# An antibody Fv against a HigB family toxin

The binder covered a mixed surface on a Bacteroidota HigB family toxin, from a type II toxin-antitoxin system: charged helices near the N-terminus, beside strands bearing aliphatic, aromatic and polar side chains. The outcomes described here come from predicted structures and interfaces, not from measured affinities.

Target sequence: MIIVNQRLVDEFSFKNASTRRSLATWRKITEEAIWKKKLDVIKSFPNAKMLANNRARFEIIHNKFRLIGQIYYDQKIVEIRFIGTHNEYDKIDPSTV

Starting Fv: VH: QVQLQQSGPGLVKPSQTLSLTCGISGDSITSTGSDWNWLRQSPSRGLEWLGRTVKYYKWVNDYAVSMKSRITINPDTSRNQFSLQLNSVTPEDTAVYYCARFSHKPTGSTLEKDMVWGRGTLVTVSS VL: QSVLTQPPSASGTPGQRVTISCSGSSSNTRIAGPNWYQQVPGKPPKLLIYYIRQRPSGVSDRFSGSKSGTSASLAISGLQSEDEADYYCEAWDVRGSEFVFGGGTKLTVL

The predicted pose of the binder on its target:
């Protein structure tokens, strides 16, 4: 997959050093994957949750941090929409960020 | 139609601050999926990205590595505009300066990229 | 020097196919989703290709993009006189958190 808005992950990794390895792993798995359907996303990340509007929620460091990507299956693109703590995630609408 | 309207002086003395403003019509500076950029172009260095300001869930600024010590880009939501300030200019900063909106728009099942550029402002740095 | 290397010039005759290359520097850690721009003299750059091979609405299918490893290419098929312009590649440099442009390629239509 091609990852769009990687800058959001880069900024978060810089500010949250504990996330750097986990986010690098997430990035590597995602870049090497080809997702054609929702099941393929779950095969790559078994703890991911599929959301409305072709979005997925990924867990980073067990569930301390959450990442939202919007998936464009035909273009093989994942657009990063949000990354934050569990508490920050509870304050946003995951379908509209 | 989205349009960008640049304003600012065309002549700046060495060691002074270059200051430009980009007004936005037909869109909001807080629009989801839009980055607000400054670029410049000169015959000797070609096209250079200087930096951006963008609203995700929060404001984010990114600056070119070579510019980080001298550059500031500020959004102004009340005036629907964004500014460039480049400190301590030299003749090497002589260029055509552009503001630009770079946007990512979902259209059906696809992610589209769209760009709107200002007309450019020639800024000459000379004593 | 530009982090992205392009040939300074390219040429072709009407109807031919021309390819313009874009390569990362020796630090080659990321050319992620290169974009391509066309610039006609006196005008701002125009987006031709984004994220390697995607075309914006209104861009001719004569323009196509590709990537192999750390190198990307813009191809122009059925070359026309109006394709005479400067062409730039651009990518996101993850290490510096910045957009970087190639030095540009002046395309001449003979």

HC and LC mark the binder's heavy and light chains, each numbered sequentially. Initially, target Arg7 formed a salt bridge with HC Asp35 and lay against HC Arg52, LC Trp92 and LC Phe99. CDR-H2 covered target Leu8 and Phe82, while CDR-H3 and CDR-L2 met target Val4 and Gln75.

## 1. HC Ser109Lys and LC Tyr51Lys

HC Ser109Lys with LC Tyr51Lys reduced predicted target engagement relative to the starting design, which was kept. HC Ser109 had grazed target Tyr72, Asp74 and Gln75, and LC Tyr51 had rested on target Val4. Lysine may suit that nonpolar contact poorly, but no reliable pose emerged, and either substitution could have been responsible.

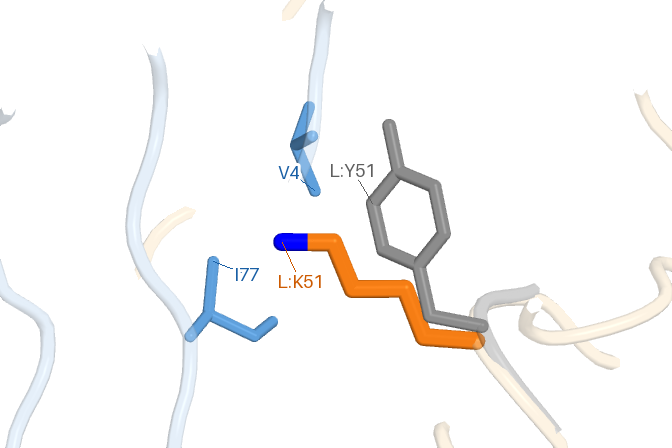
LC Tyr51Lys, laid onto the earlier pose near target Val4 and Ile77, with the old side chain gray, the new one orange and target residues blue. Each close-up shows one of several predicted models, with close polar atoms joined by dashes; a bond that most other predictions lack is treated as absent in the text.

## 2. HC Val60Ile and LC Trp92Tyr

The HC Val60Ile, LC Trp92Tyr variant was a better predicted binder than the starting design and became the best design so far. HC Val60 had only brushed target Glu11, whereas the longer isoleucine reached target Leu8. In CDR-L3, tyrosine preserved the aromatic contact with target Arg7 and added a hydrogen bond to target Asp10. Either gain could have helped.

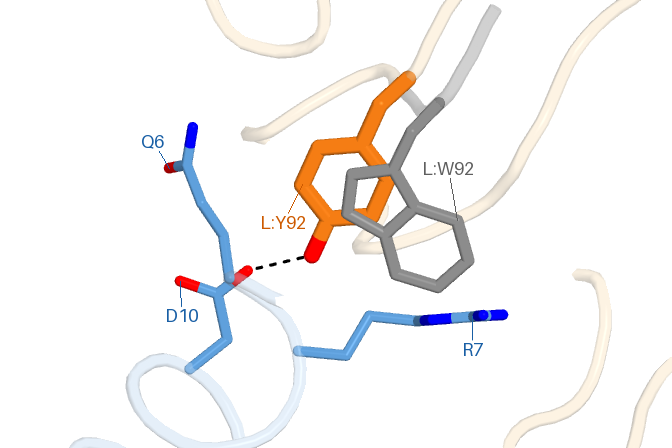
LC Trp92Tyr beside target Gln6, Arg7 and Asp10.

## 3. HC Tyr57Phe and LC Tyr51Met

Introduced together, HC Tyr57Phe and LC Tyr51Met were a large setback for predicted binding and were discarded. Phenylalanine lacks the hydroxyl available to HC Tyr57, which had hydrogen-bonded to the target Ile83 backbone and leaned on target Phe82. Methionine replaced the ring over target Val4. No dependable pose showed which mattered.

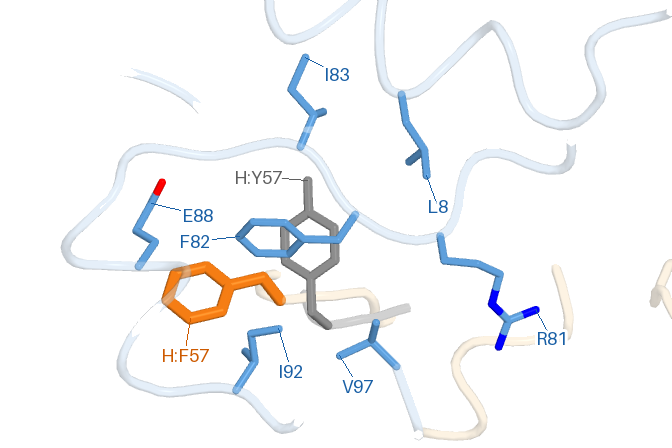
HC Tyr57Phe near target Leu8, Phe82 and Ile83.

## 4. HC Tyr57Met and HC Ile60His

The HC Tyr57Met, HC Ile60His variant was expected to bind about as well as the best design so far, which stayed in place. Methionine made no lasting contact, and histidine left target Leu8 to skim Glu11. HC Leu111 gained packing on target Val4, but other contacts lapsed. Evidently the HC Tyr57 contacts could be spared here, casting suspicion on LC Tyr51Met in trial 3.

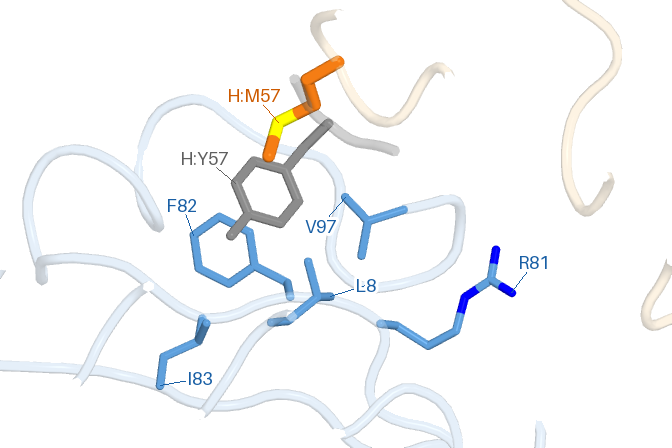
HC Tyr57Met near target Leu8, Phe82 and Ile83.

## 5. HC Thr32Ile and HC Pro106Val

With HC Thr32Ile and HC Pro106Val, predicted engagement fell below that of the best design so far, and neither was kept. The original residues had made only glancing contact with target Arg81 and Tyr72, respectively. The variant's pose was uncertain, and such light contacts did not explain the loss.

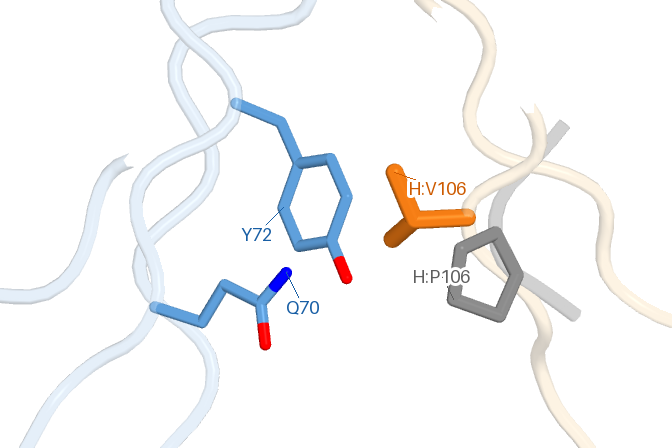
HC Pro106Val, laid onto the earlier pose near target Gln70 and Tyr72.

## 6. HC Thr110Ile and LC Val94Ser

The HC Thr110Ile, LC Val94Ser variant was a better predicted binder and took over as the best design so far. Isoleucine lay against target Gln75 as threonine had, perhaps offering more nonpolar surface. LC position 94 stayed peripheral, trading a faint contact with target Arg27 for one with Asp10. The contacts gave no clear reason for the gain.

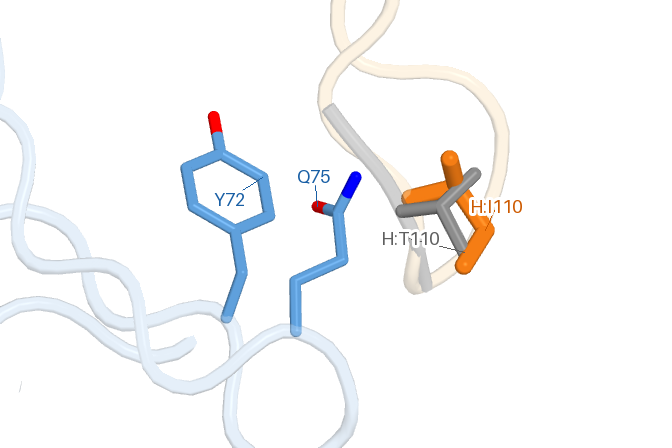
HC Thr110Ile beside target Tyr72 and Gln75.

## 7. HC Tyr56Thr and HC Pro106Val

In combination, HC Tyr56Thr and HC Pro106Val were neutral for predicted binding and were not adopted. The shorter threonine lost the hydrogen bond to target Asn5, while valine rested on target Tyr72 just as proline did. The salt bridge from HC Lys58 to target Glu11 also went, suggesting some slack in CDR-H2.

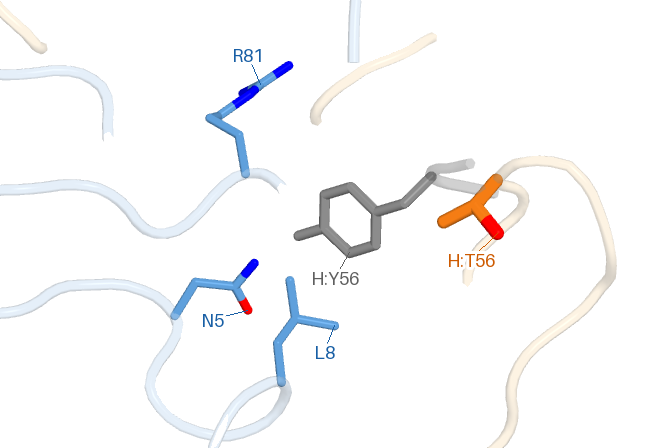
HC Tyr56Thr near target Asn5, Leu8 and Arg81.

## 8. LC Tyr51Leu and LC Tyr92Arg

The LC Tyr51Leu, LC Tyr92Arg variant was predicted to bind far less avidly than the best design so far and was dropped. It removed the ring over target Val4 and Ile77, and the one spanning target Gln6, Arg7 and Asp10. The new arginine might have been repelled by target Arg7, though no trustworthy pose supported that inference.

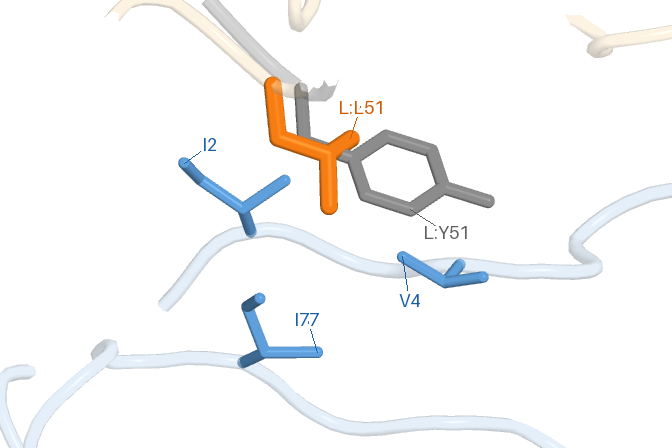
LC Tyr51Leu near target Ile2, Val4 and Ile77.

## 9. HC Leu111Asp and LC Tyr92Trp

HC Leu111Asp with LC Tyr92Trp sharply reduced predicted engagement, leaving the best design so far unchanged. The pose was unresolved. HC Leu111 had lain against target Tyr72 and Glu79, where aspartate would bring like charges together. Tryptophan probably forfeited the bond to target Asp10 but had been accommodated at the start, making aspartate the likelier cause.

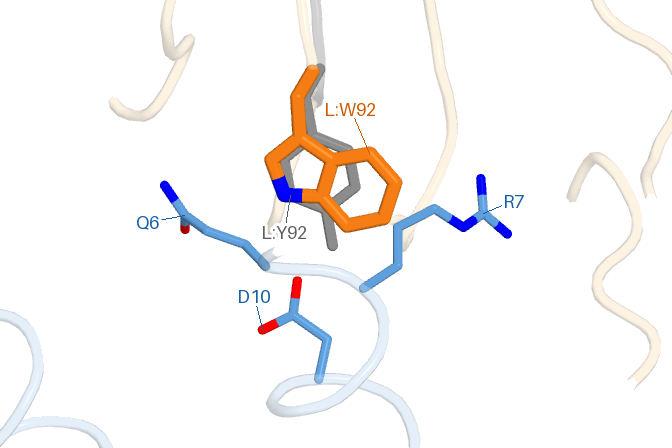
LC Tyr92Trp, laid onto the earlier pose near target Gln6, Arg7 and Asp10.

## 10. HC Pro106Glu

The HC Pro106Glu variant was a better predicted binder than the best design so far and replaced it. Glutamate kept proline's contact with target Tyr72 and hydrogen-bonded to target Gln70, which neither proline nor valine side chains can do. Nearby, HC His104 gained a hydrogen bond to target Glu79 and HC Leu111 settled on target Ile77. These gains apparently outweighed a lost salt bridge between LC Arg30 and target Glu31.

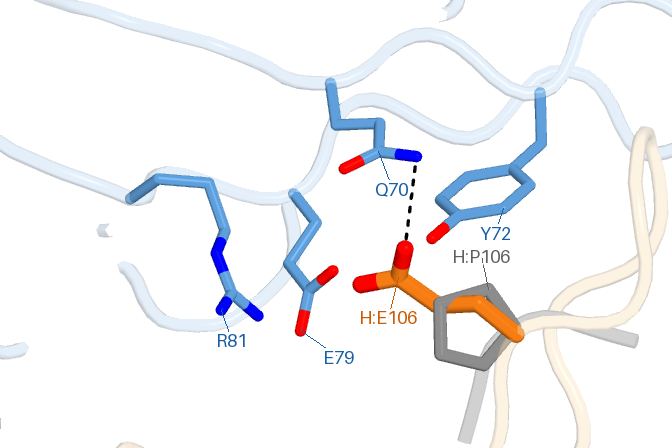
HC Pro106Glu among target Gln70, Tyr72, Glu79 and Arg81.

## 11. LC Tyr51Ile

Introduced alone, LC Tyr51Ile was a setback for predicted binding, so tyrosine stayed. Isoleucine still covered target Val4 and Ile77 and even reached Ile2. However, HC Lys58 lost its salt bridge to target Glu11, and HC Asp62 approached that same acid. Hydrophobicity alone seemed insufficient; the flat ring may have helped orient the Fv.

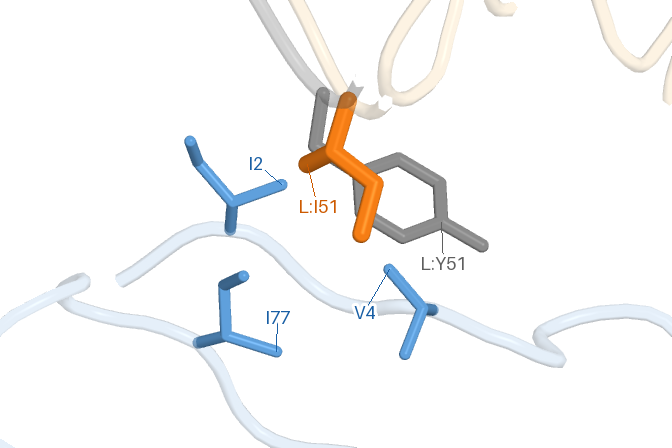
LC Tyr51Ile against target Ile2, Val4 and Ile77.

## 12. HC Lys58Asn and HC Ile60Ser

The HC Lys58Asn, HC Ile60Ser variant was expected to bind about as well as the best design so far and was not retained. Asparagine gave up the salt bridge to target Glu11 but eased a likely repulsion from target Lys15. Serine, replacing an isoleucine that by then hardly reached target Leu8, hydrogen-bonded to Glu11. These effects may have cancelled. HC His104 also lost its bond to target Glu79.

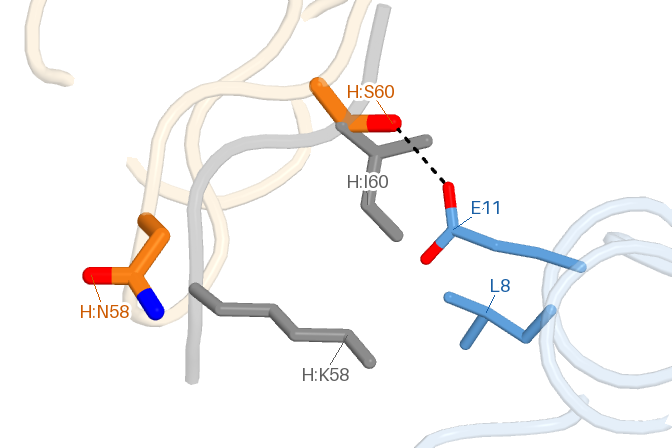
HC Ile60Ser and HC Lys58Asn near target Leu8 and Glu11.

## 13. LC Gln54Asn and LC Phe99Ser

LC Gln54Asn with LC Phe99Ser improved predicted engagement over the best design so far, and both were carried forward. The shorter amide kept its hydrogen bond to target Gln75, with less packing. Serine abandoned phenylalanine's contact with target Arg7, which also lost a salt bridge to HC Asp62. These losses left the improvement unexplained.

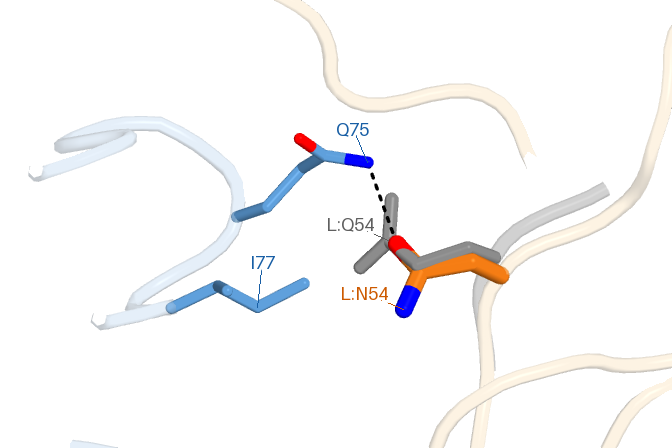
LC Gln54Asn beside target Gln75 and Ile77.

## 14. LC Ala32Lys

The LC Ala32Lys variant was a far worse predicted binder than the best design so far and was set aside. Alanine had just reached target Gln6, whereas lysine formed a salt bridge with target Glu31. Meanwhile, LC Arg30 left target Arg27 and HC His104 lost target Glu79. The long, charged side chain may have unsettled CDR-L1 beside an already basic spot.

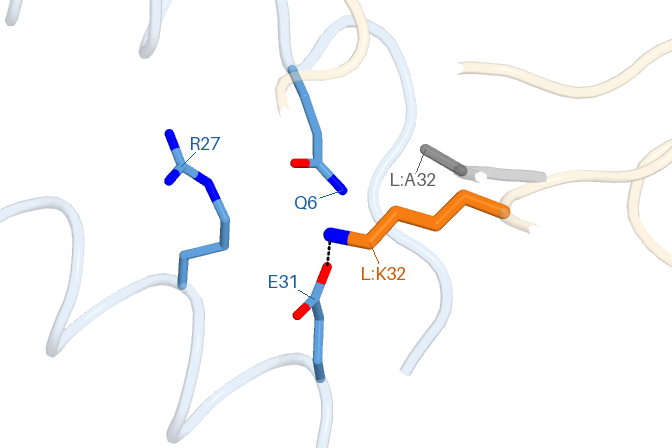
LC Ala32Lys near target Gln6, Arg27 and Glu31.

## 15. LC Tyr50Pro and LC Tyr51Gln

Together, LC Tyr50Pro and LC Tyr51Gln were a major setback for predicted binding and were not kept. Proline could have distorted the framework where LC Tyr50 had skirted target Gln75, and glutamine offered a polar amide to target Val4 and Ile77. Without a credible pose, both explanations remained tentative.

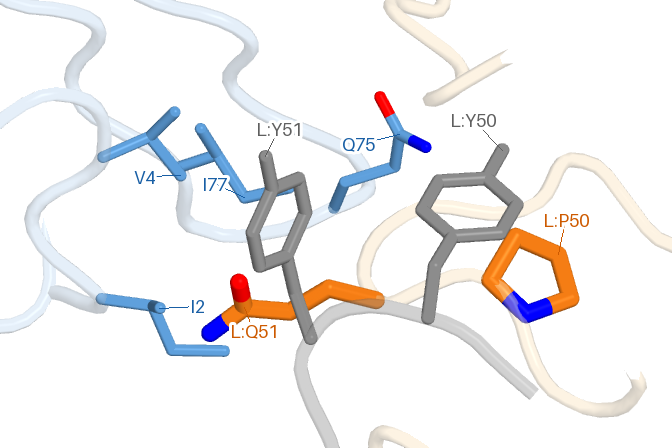
LC Tyr51Gln and LC Tyr50Pro, laid onto the earlier pose near target Val4, Gln75 and Ile77.

## 16. LC Tyr50Trp

The LC Tyr50Trp variant was expected to bind much less avidly than the best design so far, which stood. The larger ring moved onto target Ile77, while LC Tyr51 lost that contact and LC Ile52 lost target Ile2. HC His104 exchanged its bond to target Glu79 for packing on Val4. The extra bulk appeared to displace better-fitting neighbours.

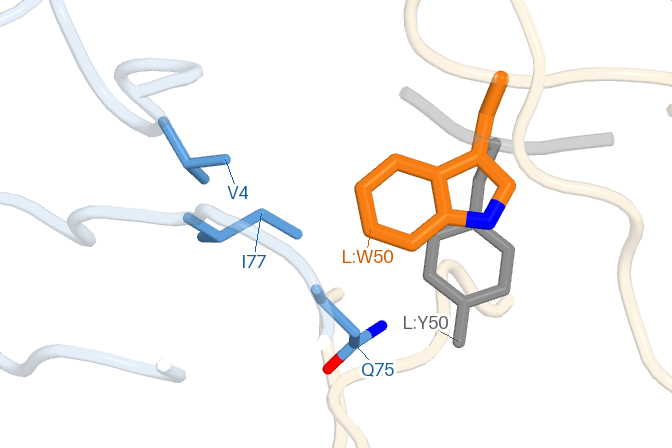
LC Tyr50Trp near target Val4, Gln75 and Ile77.

## 17. HC Phe102Ile and LC Ala32Lys

HC Phe102Ile with LC Ala32Lys greatly reduced predicted engagement, and neither was adopted. Neither residue at HC position 102 contacted the target consistently. Lysine again paired with target Glu31, HC His104 again lost target Glu79, and HC Lys58 switched from target Glu11 to Glu88. Given trial 14, LC Ala32Lys was probably enough to cause the loss.

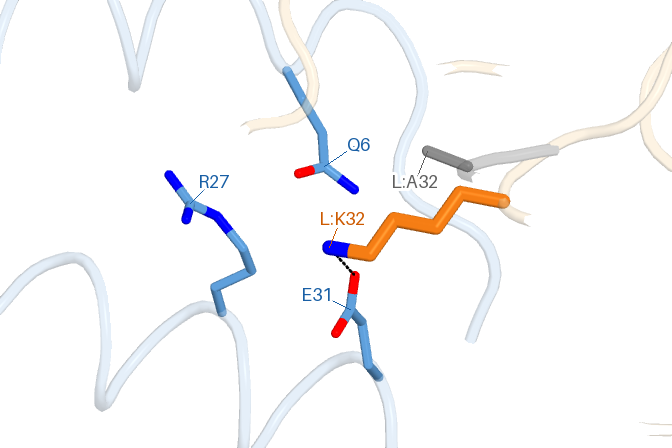
LC Ala32Lys beside target Gln6, Arg27 and Glu31.

## What this target wants

The best design came from trial 13. It carried HC Val60Ile, Pro106Glu and Thr110Ile, with LC Gln54Asn, Trp92Tyr, Val94Ser and Phe99Ser. Its interface was modelled with confidence, and its predicted binding was far better than at the start.

Final Fv: VH: QVQLQQSGPGLVKPSQTLSLTCGISGDSITSTGSDWNWLRQSPSRGLEWLGRTVKYYKWINDYAVSMKSRITINPDTSRNQFSLQLNSVTPEDTAVYYCARFSHKETGSILEKDMVWGRGTLVTVSS VL: QSVLTQPPSASGTPGQRVTISCSGSSSNTRIAGPNWYQQVPGKPPKLLIYYIRNRPSGVSDRFSGSKSGTSASLAISGLQSEDEADYYCEAYDSRGSESVFGGGTKLTVL

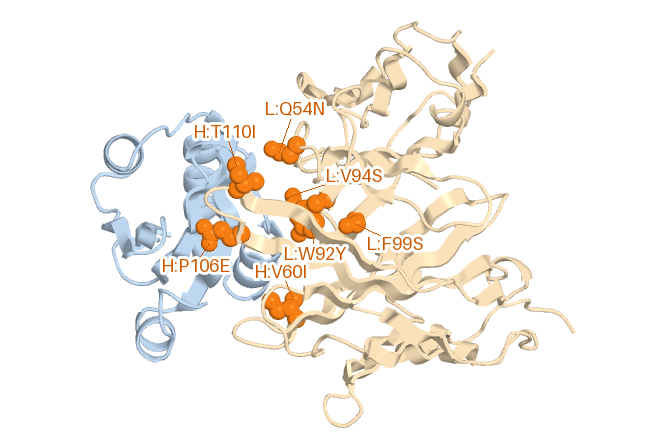
The final complex, with the target pale blue, the binder pale orange and side chains differing from the start as orange spheres.

On the strands, the predictions favored tyrosine at LC 51, over target Val4 and Ile77. Every variant replacing it fared worse, although only isoleucine was tested alone. They also favored glutamate at HC 106, bonding to target Gln70 while lying on Tyr72, the only gain traced to a single substitution. The best design kept a hydrophobic HC Leu111 on target Tyr72 and Ile77, and surrounded target Gln75 with HC Ile110, the HC Leu111 backbone and the LC Asn54 amide.

On the helical side, the favored arrangement paired target Arg7 with HC Asp35, which was never varied, and LC Tyr92, whose hydroxyl could also serve target Asp10. HC positions 56, 57, 58 and 60 tolerated the particular pairs of substitutions in trials 4, 7 and 12, and LC 99 did not need a ring.

The predictions argued against extra bulk at LC 50 and lysine at LC 32 and, less certainly, against an acid at HC 111 or arginine at LC 92. They favored additions that left neighbouring contacts in place, since a new salt bridge or hydrophobic contact did not by itself make a better design.